The target is a YraN family protein from Bdellovibrionales.

Target sequence: MIFLLQKNNWVLEFQRFKTVVAEVDLIFSKDDRIFLIEVKKLNDDWRAFQRVGRNQYFSLQKNLVYLSTRLPAFRFESFVCWVDRLNRISFVRVD

Starting nanobody, numbered sequentially along the chain: EVQLVESGGGVVQPGGSLRLSCVASRIGYNIFIMAWYRQTPGNQRDWLATITRAGSTIYADSVKGRFTVSRDNAKNTVYLQMNSLRPEDTALYYCRDTLNQYWGQGTLVTVSS

Computed backbone of the complex, before any changes:
Amino acid sequence: MIFLLQKNNWVLEFQRFKTVVAEVDLIFSKDDRIFLIEVKKLNDDWRAFQRVGRNQYFSLQKNLVYLSTRLPAFRFESFVCWVDRLNRISFVRVD
Amino acid sequence: EVQLVESGGGVVQPGGSLRLSCVASRIGYNIFIMAWYRQTPGNQRDWLATITRAGSTIYADSVKGRFTVSRDNAKNTVYLQMNSLRPEDTALYYCRDTLNQYWGQGTLVTVSS
């Protein structure tokens, strides 16, 4: 996953970055954009990403608000990244 | 407690160059985003440039092409290289840890003949 994002000129800032509100699994940046990524494993449920709701990713939304209000020069985007047992990756934008 | 200490200010003629430094006092303090600001008397602090821990940068239009921000994470230091200086660049220059809301004390840059 990290290699794929770096091939698209996304720069890894942090892994497991803690704020006062929650931990973020991955933070990447590109220019004035900062990407907050939560990584989830799919055990055998191929449709789990279709059930993505704002409530399931509450800590990611808390950090989106916390960081964006303190860092207004950047545009923040948040994603859930689903990884299955075959290491197939699905990105879902959550904002 | 974290203290940010700017240095490198001074008097320079128009067209000259200066390099400012900003050092964080605590070893191991993990600064995500550092920014440079400047302030003239009677005015609010103006944002100039920002750099992330990994080196992604953004600049205000007023300094783009003349100023370059960089950082050395091993030294916990951020730099501002200022080239082609003009009299309107005369100001107190501050660094800031924008996420944790710490300011440095400022370093004075004077551009005059």

All structures and all gains or losses in binding described here are computational predictions, untested by experiment.

## Round 1: I58A

The substitution I58A, in the binder's CDR2, is predicted to destabilize the complex. I58 lies against target D32, A73 and F74, whereas the alanine variant cannot be placed reliably. A methyl group is probably too small to cover this patch, and the starting design remains the running best.

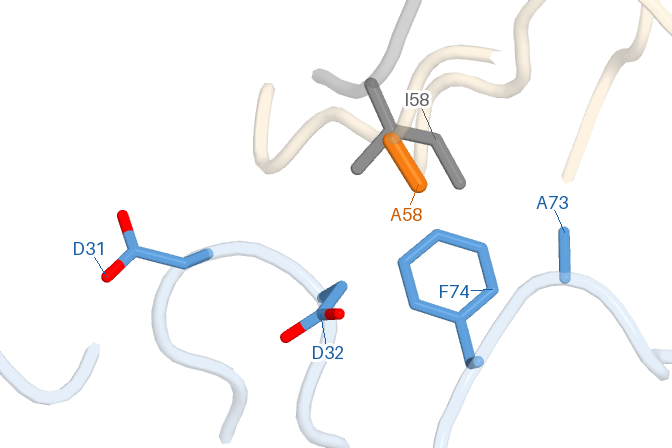
I58A beside target D32, A73 and F74, with the old side chain gray, the new one orange and target residues blue. Each close-up shows one of several predicted models, with close polar atoms joined by dashes; the text counts only contacts that most of the models share.

## Round 2: L99V

In CDR3, L99V is expected to hurt. Leucine reaches target F17 and the helical residues Y66, L67 and R70, but valine yields no dependable binding mode. Although also hydrophobic, valine is shorter and branches nearer the backbone, so it may fail to span this surface.

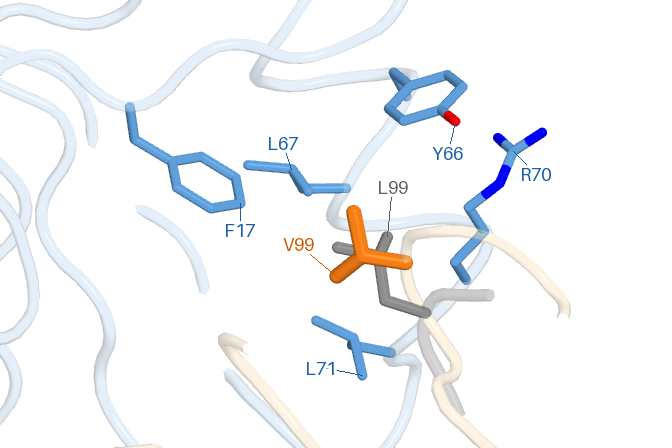
L99V with target F17, Y66, L67 and R70.

## Round 3: I33F

For I33F, in CDR1, the predicted effect is positive. Isoleucine touches target L71 and F74, while phenylalanine keeps L71 and exchanges F74 for E13, F14 and I34. The ring seems to take over space from binder F32, which loses target E13, I27 and I34. Elsewhere, binder W47 meets target A73, and Q101 and the L99 backbone gain hydrogen bonds to target R70. I33F is carried forward.

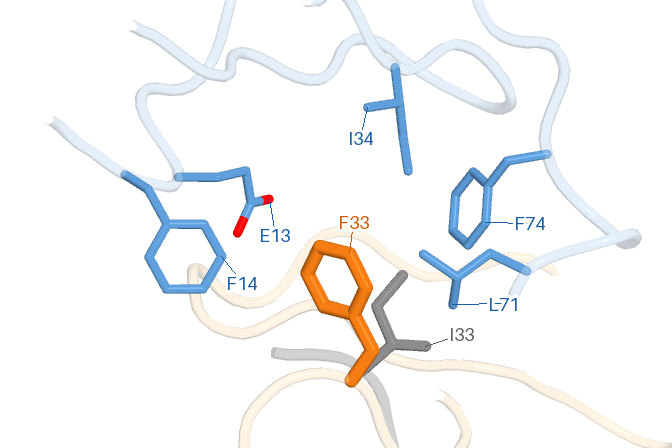
I33F among target E13, F14, I34, L71 and F74.

## Round 4: F33Y, S56R and Q101R

Combining F33Y, S56R and Q101R, one in each CDR, is predicted to destabilize the complex strongly. Previously, F33 occupies a largely hydrophobic site, while S56 and Q101 hydrogen-bond to target S29 and R70, respectively. The variant has no reliable placement. A buried hydroxyl, crowding at position 56 or repulsion from target R70 could each contribute, but their effects cannot be separated.

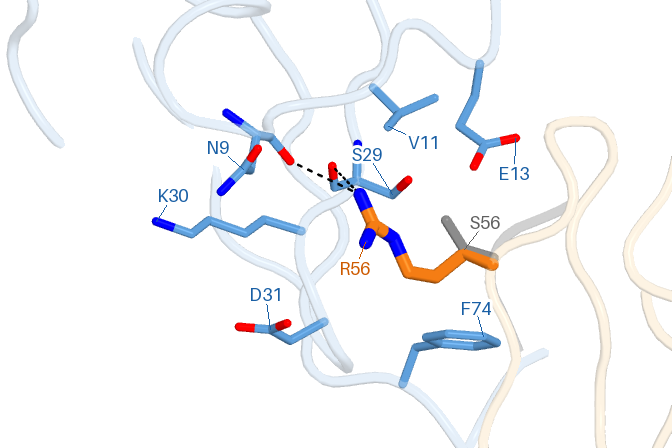
S56R near target V11, E13, S29 and D31.

## Round 5: R53F

R53F, in CDR2, is expected to help. Both residues rest on target F14 and hydrogen-bond through their backbone to target E13. Arginine's additional bond to the E13 backbone disappears, as does a contact between binder L99 and target L71. Aromatic packing against F14 plausibly outweighs these losses, and R53F joins the running best.

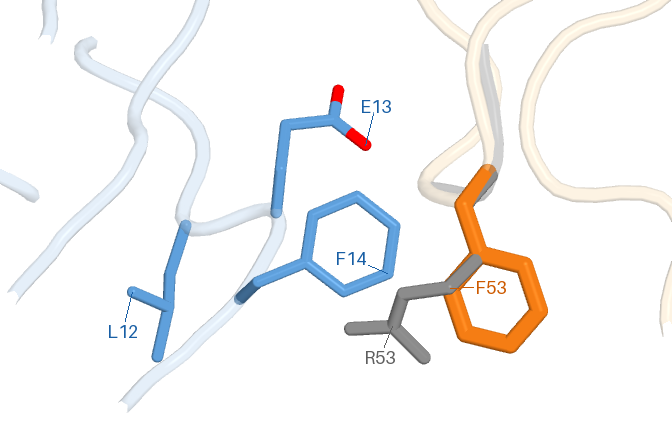
R53F with target L12, E13 and F14.

## Round 6: F33I

The CDR1 reversion F33I has a negative predicted effect. Position 33 trades target F14 for F74, and binder F32 recovers its earlier contacts. However, binder W47 and I58 lose target A73, and the L99 backbone loses its bond to target R70. This largely mirrors round 3, suggesting that the ring influences how the whole binder sits. F33 stays.

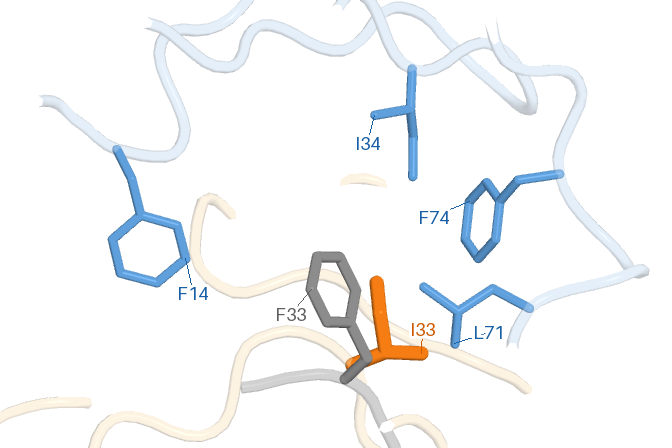
F33I among target F14, I34, L71 and F74.

## Round 7: F53R, T98N and Q101D

Together, F53R in CDR2 and T98N and Q101D in CDR3 are expected to hurt. R53 regains its bond to the target E13 backbone, and N98 bonds to the backbone of target R70, a residue that threonine only grazes. Yet D101 lacks the steady contact Q101 makes with R70, the L99 backbone bond is lost, and binder A54 stops packing against target E13. No persistent salt bridge forms between D101 and R70, although no single substitution can be blamed.

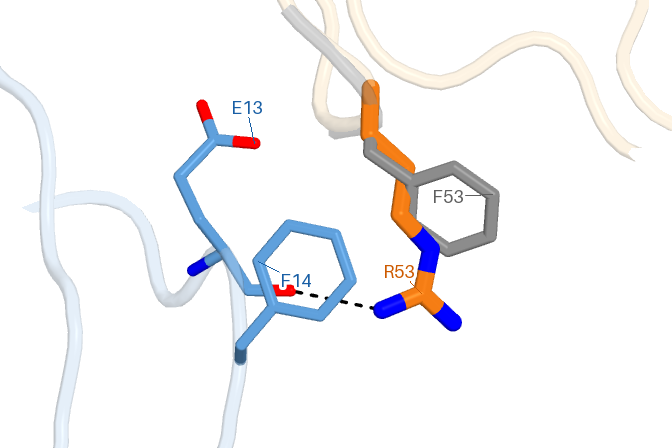
F53R beside target E13 and F14.

## Round 8: F32Y, T52V and I58V

F32Y in CDR1, with T52V and I58V in CDR2, is predicted to destabilize the complex. Y32 preserves the contacts with target F14 and F17, while V58 gives up target A73. V52 keeps threonine's packing but has no hydroxyl to bond with target E13. Depriving that carboxylate of a partner is a plausible cost, though this round does not isolate it.

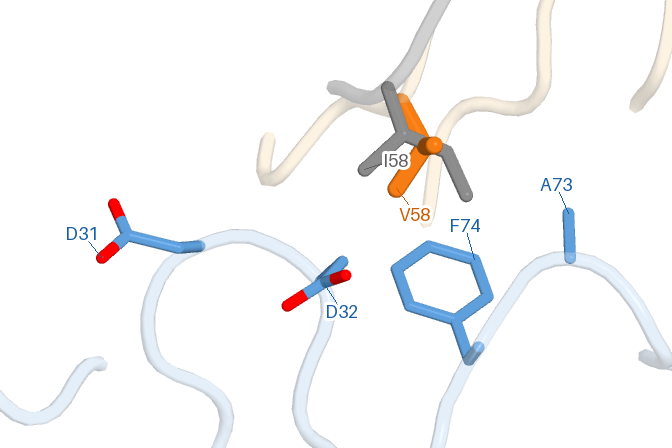
I58V with target D32, A73 and F74.

## Round 9: F32R

The predicted effect of F32R, in CDR1, is neutral, and the running best is unchanged. Arginine lies against target F14 and F17 as phenylalanine does, perhaps through its aliphatic stem. Binder L99 gains target L71, while Q101 loses its packing against target R70. With F33 present, position 32 appears not to need a ring.

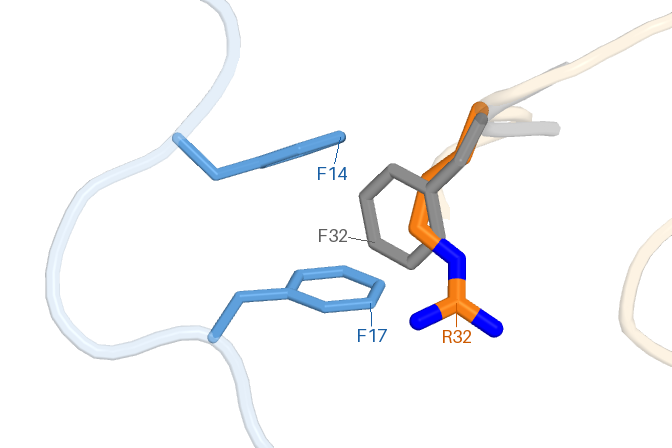
F32R beside target F14 and F17.

## Round 10: T57K

T57K, in CDR2, is expected neither to help nor to hurt, and is not retained. Threonine and lysine both merely brush target D31, so the added positive charge apparently finds no useful partner.

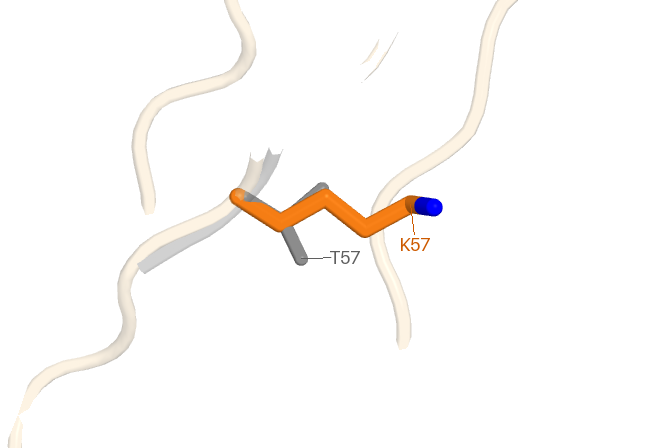
T57K, with no target residue near enough to be drawn.

## Round 11: T52D, A54R and S56G

For the CDR2 substitutions T52D, A54R and S56G, the predicted effect is strongly negative. In the running best, T52 and the A54 backbone bond to target E13, and S56 bonds to target S29. No trustworthy arrangement emerges for the variant. Aspartate may repel E13, arginine may crowd the target strand, and glycine removes a hydroxyl while possibly loosening the loop, but their shares are unknown.

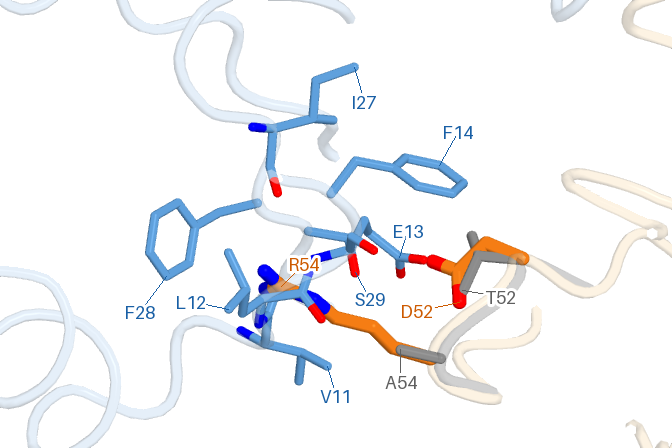
A54R and T52D laid onto the earlier design's pose, near target V11, E13, F14 and S29.

## Round 12: F33L

F33L, in CDR1, is expected to hurt severely. Phenylalanine contacts target F14 and L71, whereas the leucine variant cannot be positioned with confidence. Since isoleucine also falls short here, hydrophobicity alone seems insufficient, and the ring's size and flatness probably matter.

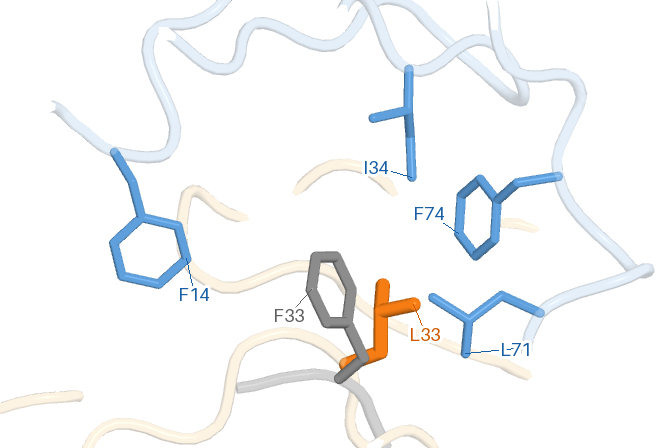
F33L among target F14, I34, L71 and F74.

## Round 13: S56T

S56T, in CDR2, is predicted to stabilize the complex. Threonine preserves serine's hydrogen bond to target S29 and adds packing against S29 and the nearby loop residue D31. Its extra methyl group probably fills a small gap without displacing the hydroxyl. This variant becomes the running best.

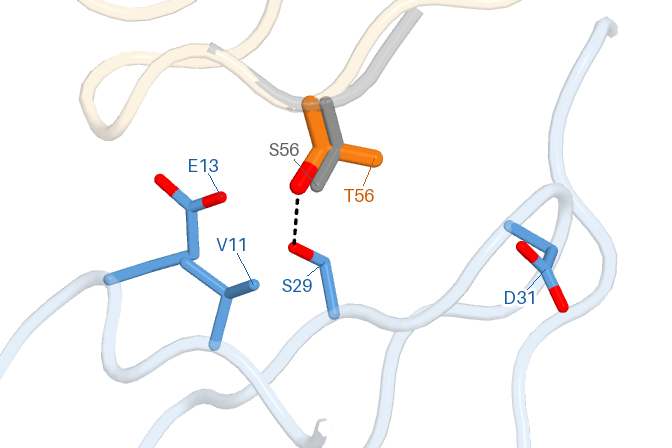
S56T with target V11, E13, S29 and D31.

## Round 14: F32P, T50A and I58V

F32P in CDR1, with T50A and I58V in CDR2, has a positive predicted effect, and all three are carried forward. P32 loses target F17 and only skims F14. A50 keeps threonine's contact with target F74, and V58 holds target D32 and F74 but loses A73. These contacts do not explain the gain. Proline might stiffen CDR1 favorably, but no substitution can be credited individually.

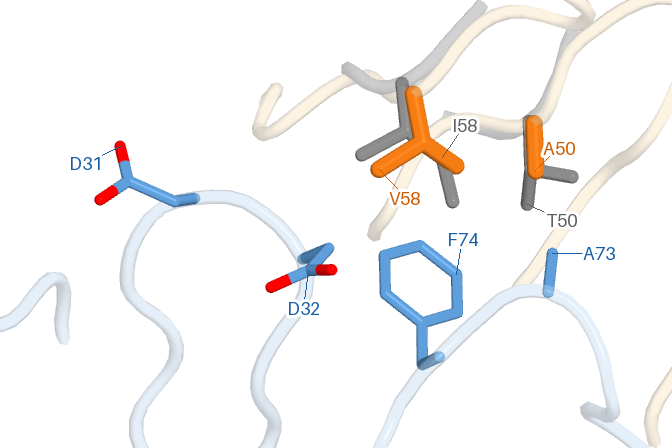
I58V and T50A near target D32, A73 and F74.

## Round 15: T56S

The CDR2 reversion T56S is predicted to leave stability about the same, so T56 stays. Serine keeps the hydrogen bond to target S29 and loses the packing against S29 and D31. The methyl group's advantage in round 13 may therefore be modest or dependent on neighboring residues.

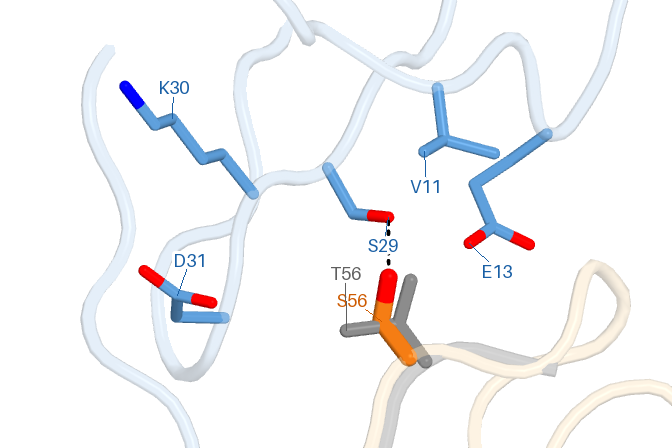
T56S with target V11, E13, S29 and D31.

## Round 16: T52R

T52R, in CDR2, is predicted to destabilize the complex greatly. Threonine fits between target E13 and F74 and hydrogen-bonds to E13, while arginine leaves the binding mode unresolved. Its charge complements glutamate, but its long side chain probably cannot fit the space.

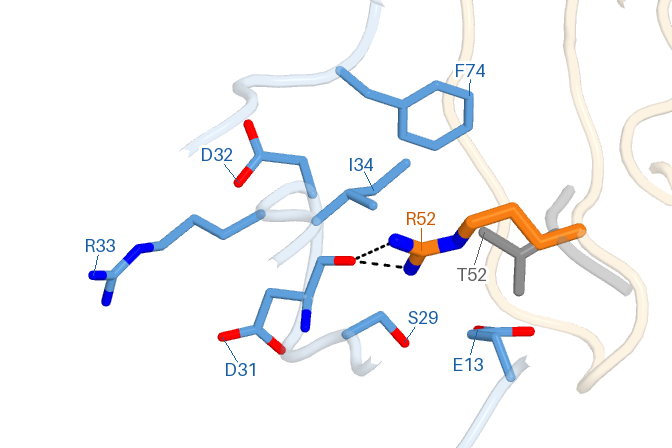
T52R near target E13, S29, I34 and F74.

## Round 17: T56H

For T56H, in CDR2, the predicted effect is negative. Histidine abandons target S29, instead touching target V11 and K30 and bonding to the D31 backbone. Binder P32 gains target F14 and F17, and L99 gains target Y66, but A54 loses its packing against target E13. The bulkier residue seems to shift the binder, and the new contacts apparently do not compensate.

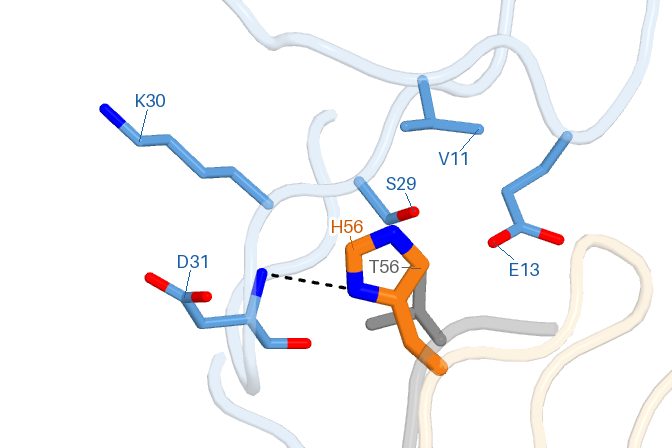
T56H with target V11, E13, S29, K30 and D31.

## The resulting design and the target's preferences

The best design overall comes from round 14 and carries F32P, I33F, T50A, R53F, S56T and I58V. It is predicted to form a far more favorable complex than the starting nanobody, with a confidently modelled interface.

Final sequence: EVQLVESGGGVVQPGGSLRLSCVASRIGYNIPFMAWYRQTPGNQRDWLAAITFAGTTVYADSVKGRFTVSRDNAKNTVYLQMNSLRPEDTALYYCRDTLNQYWGQGTLVTVSS

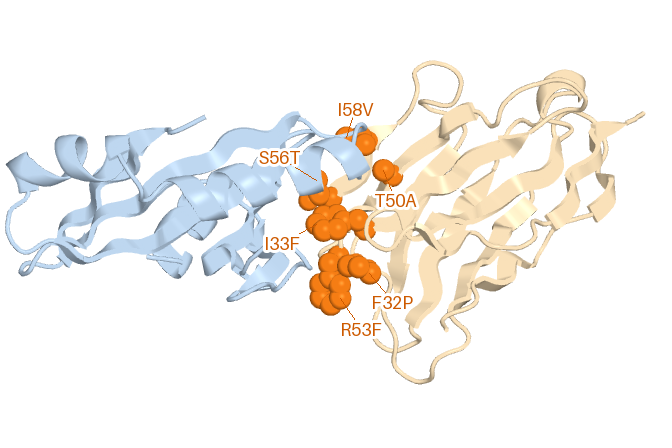
The whole final complex, with the target pale blue, the binder pale orange and side chains that differ from the start as orange spheres.

The predictions favor phenylalanine at binder positions 33 and 53, the first against target F14, I34 and L71 and the second against F14. In CDR2 they also favor compact hydrogen-bonding residues: threonine at 52, which engages target E13 alongside the backbone of residues 53 and 54, and threonine or serine at 56 for target S29. Binder A50 and V58 cover target F74, with framework W47 against target A73. In CDR3, the favored design keeps leucine at 99, reaching target F17, and glutamine at 101, with both residues hydrogen-bonding to target R70.

Binder position 32 appears tolerant, and 57 accepts lysine without benefit. The predictions disfavor leucine or isoleucine at 33, shortening to alanine at 58 or valine at 99, and bulky replacements such as arginine at 52 or histidine at 56. No variant introducing a charged residue is predicted to improve binding, so this surface appears to reward close fit and well-placed hydrogen bonds more than added charge.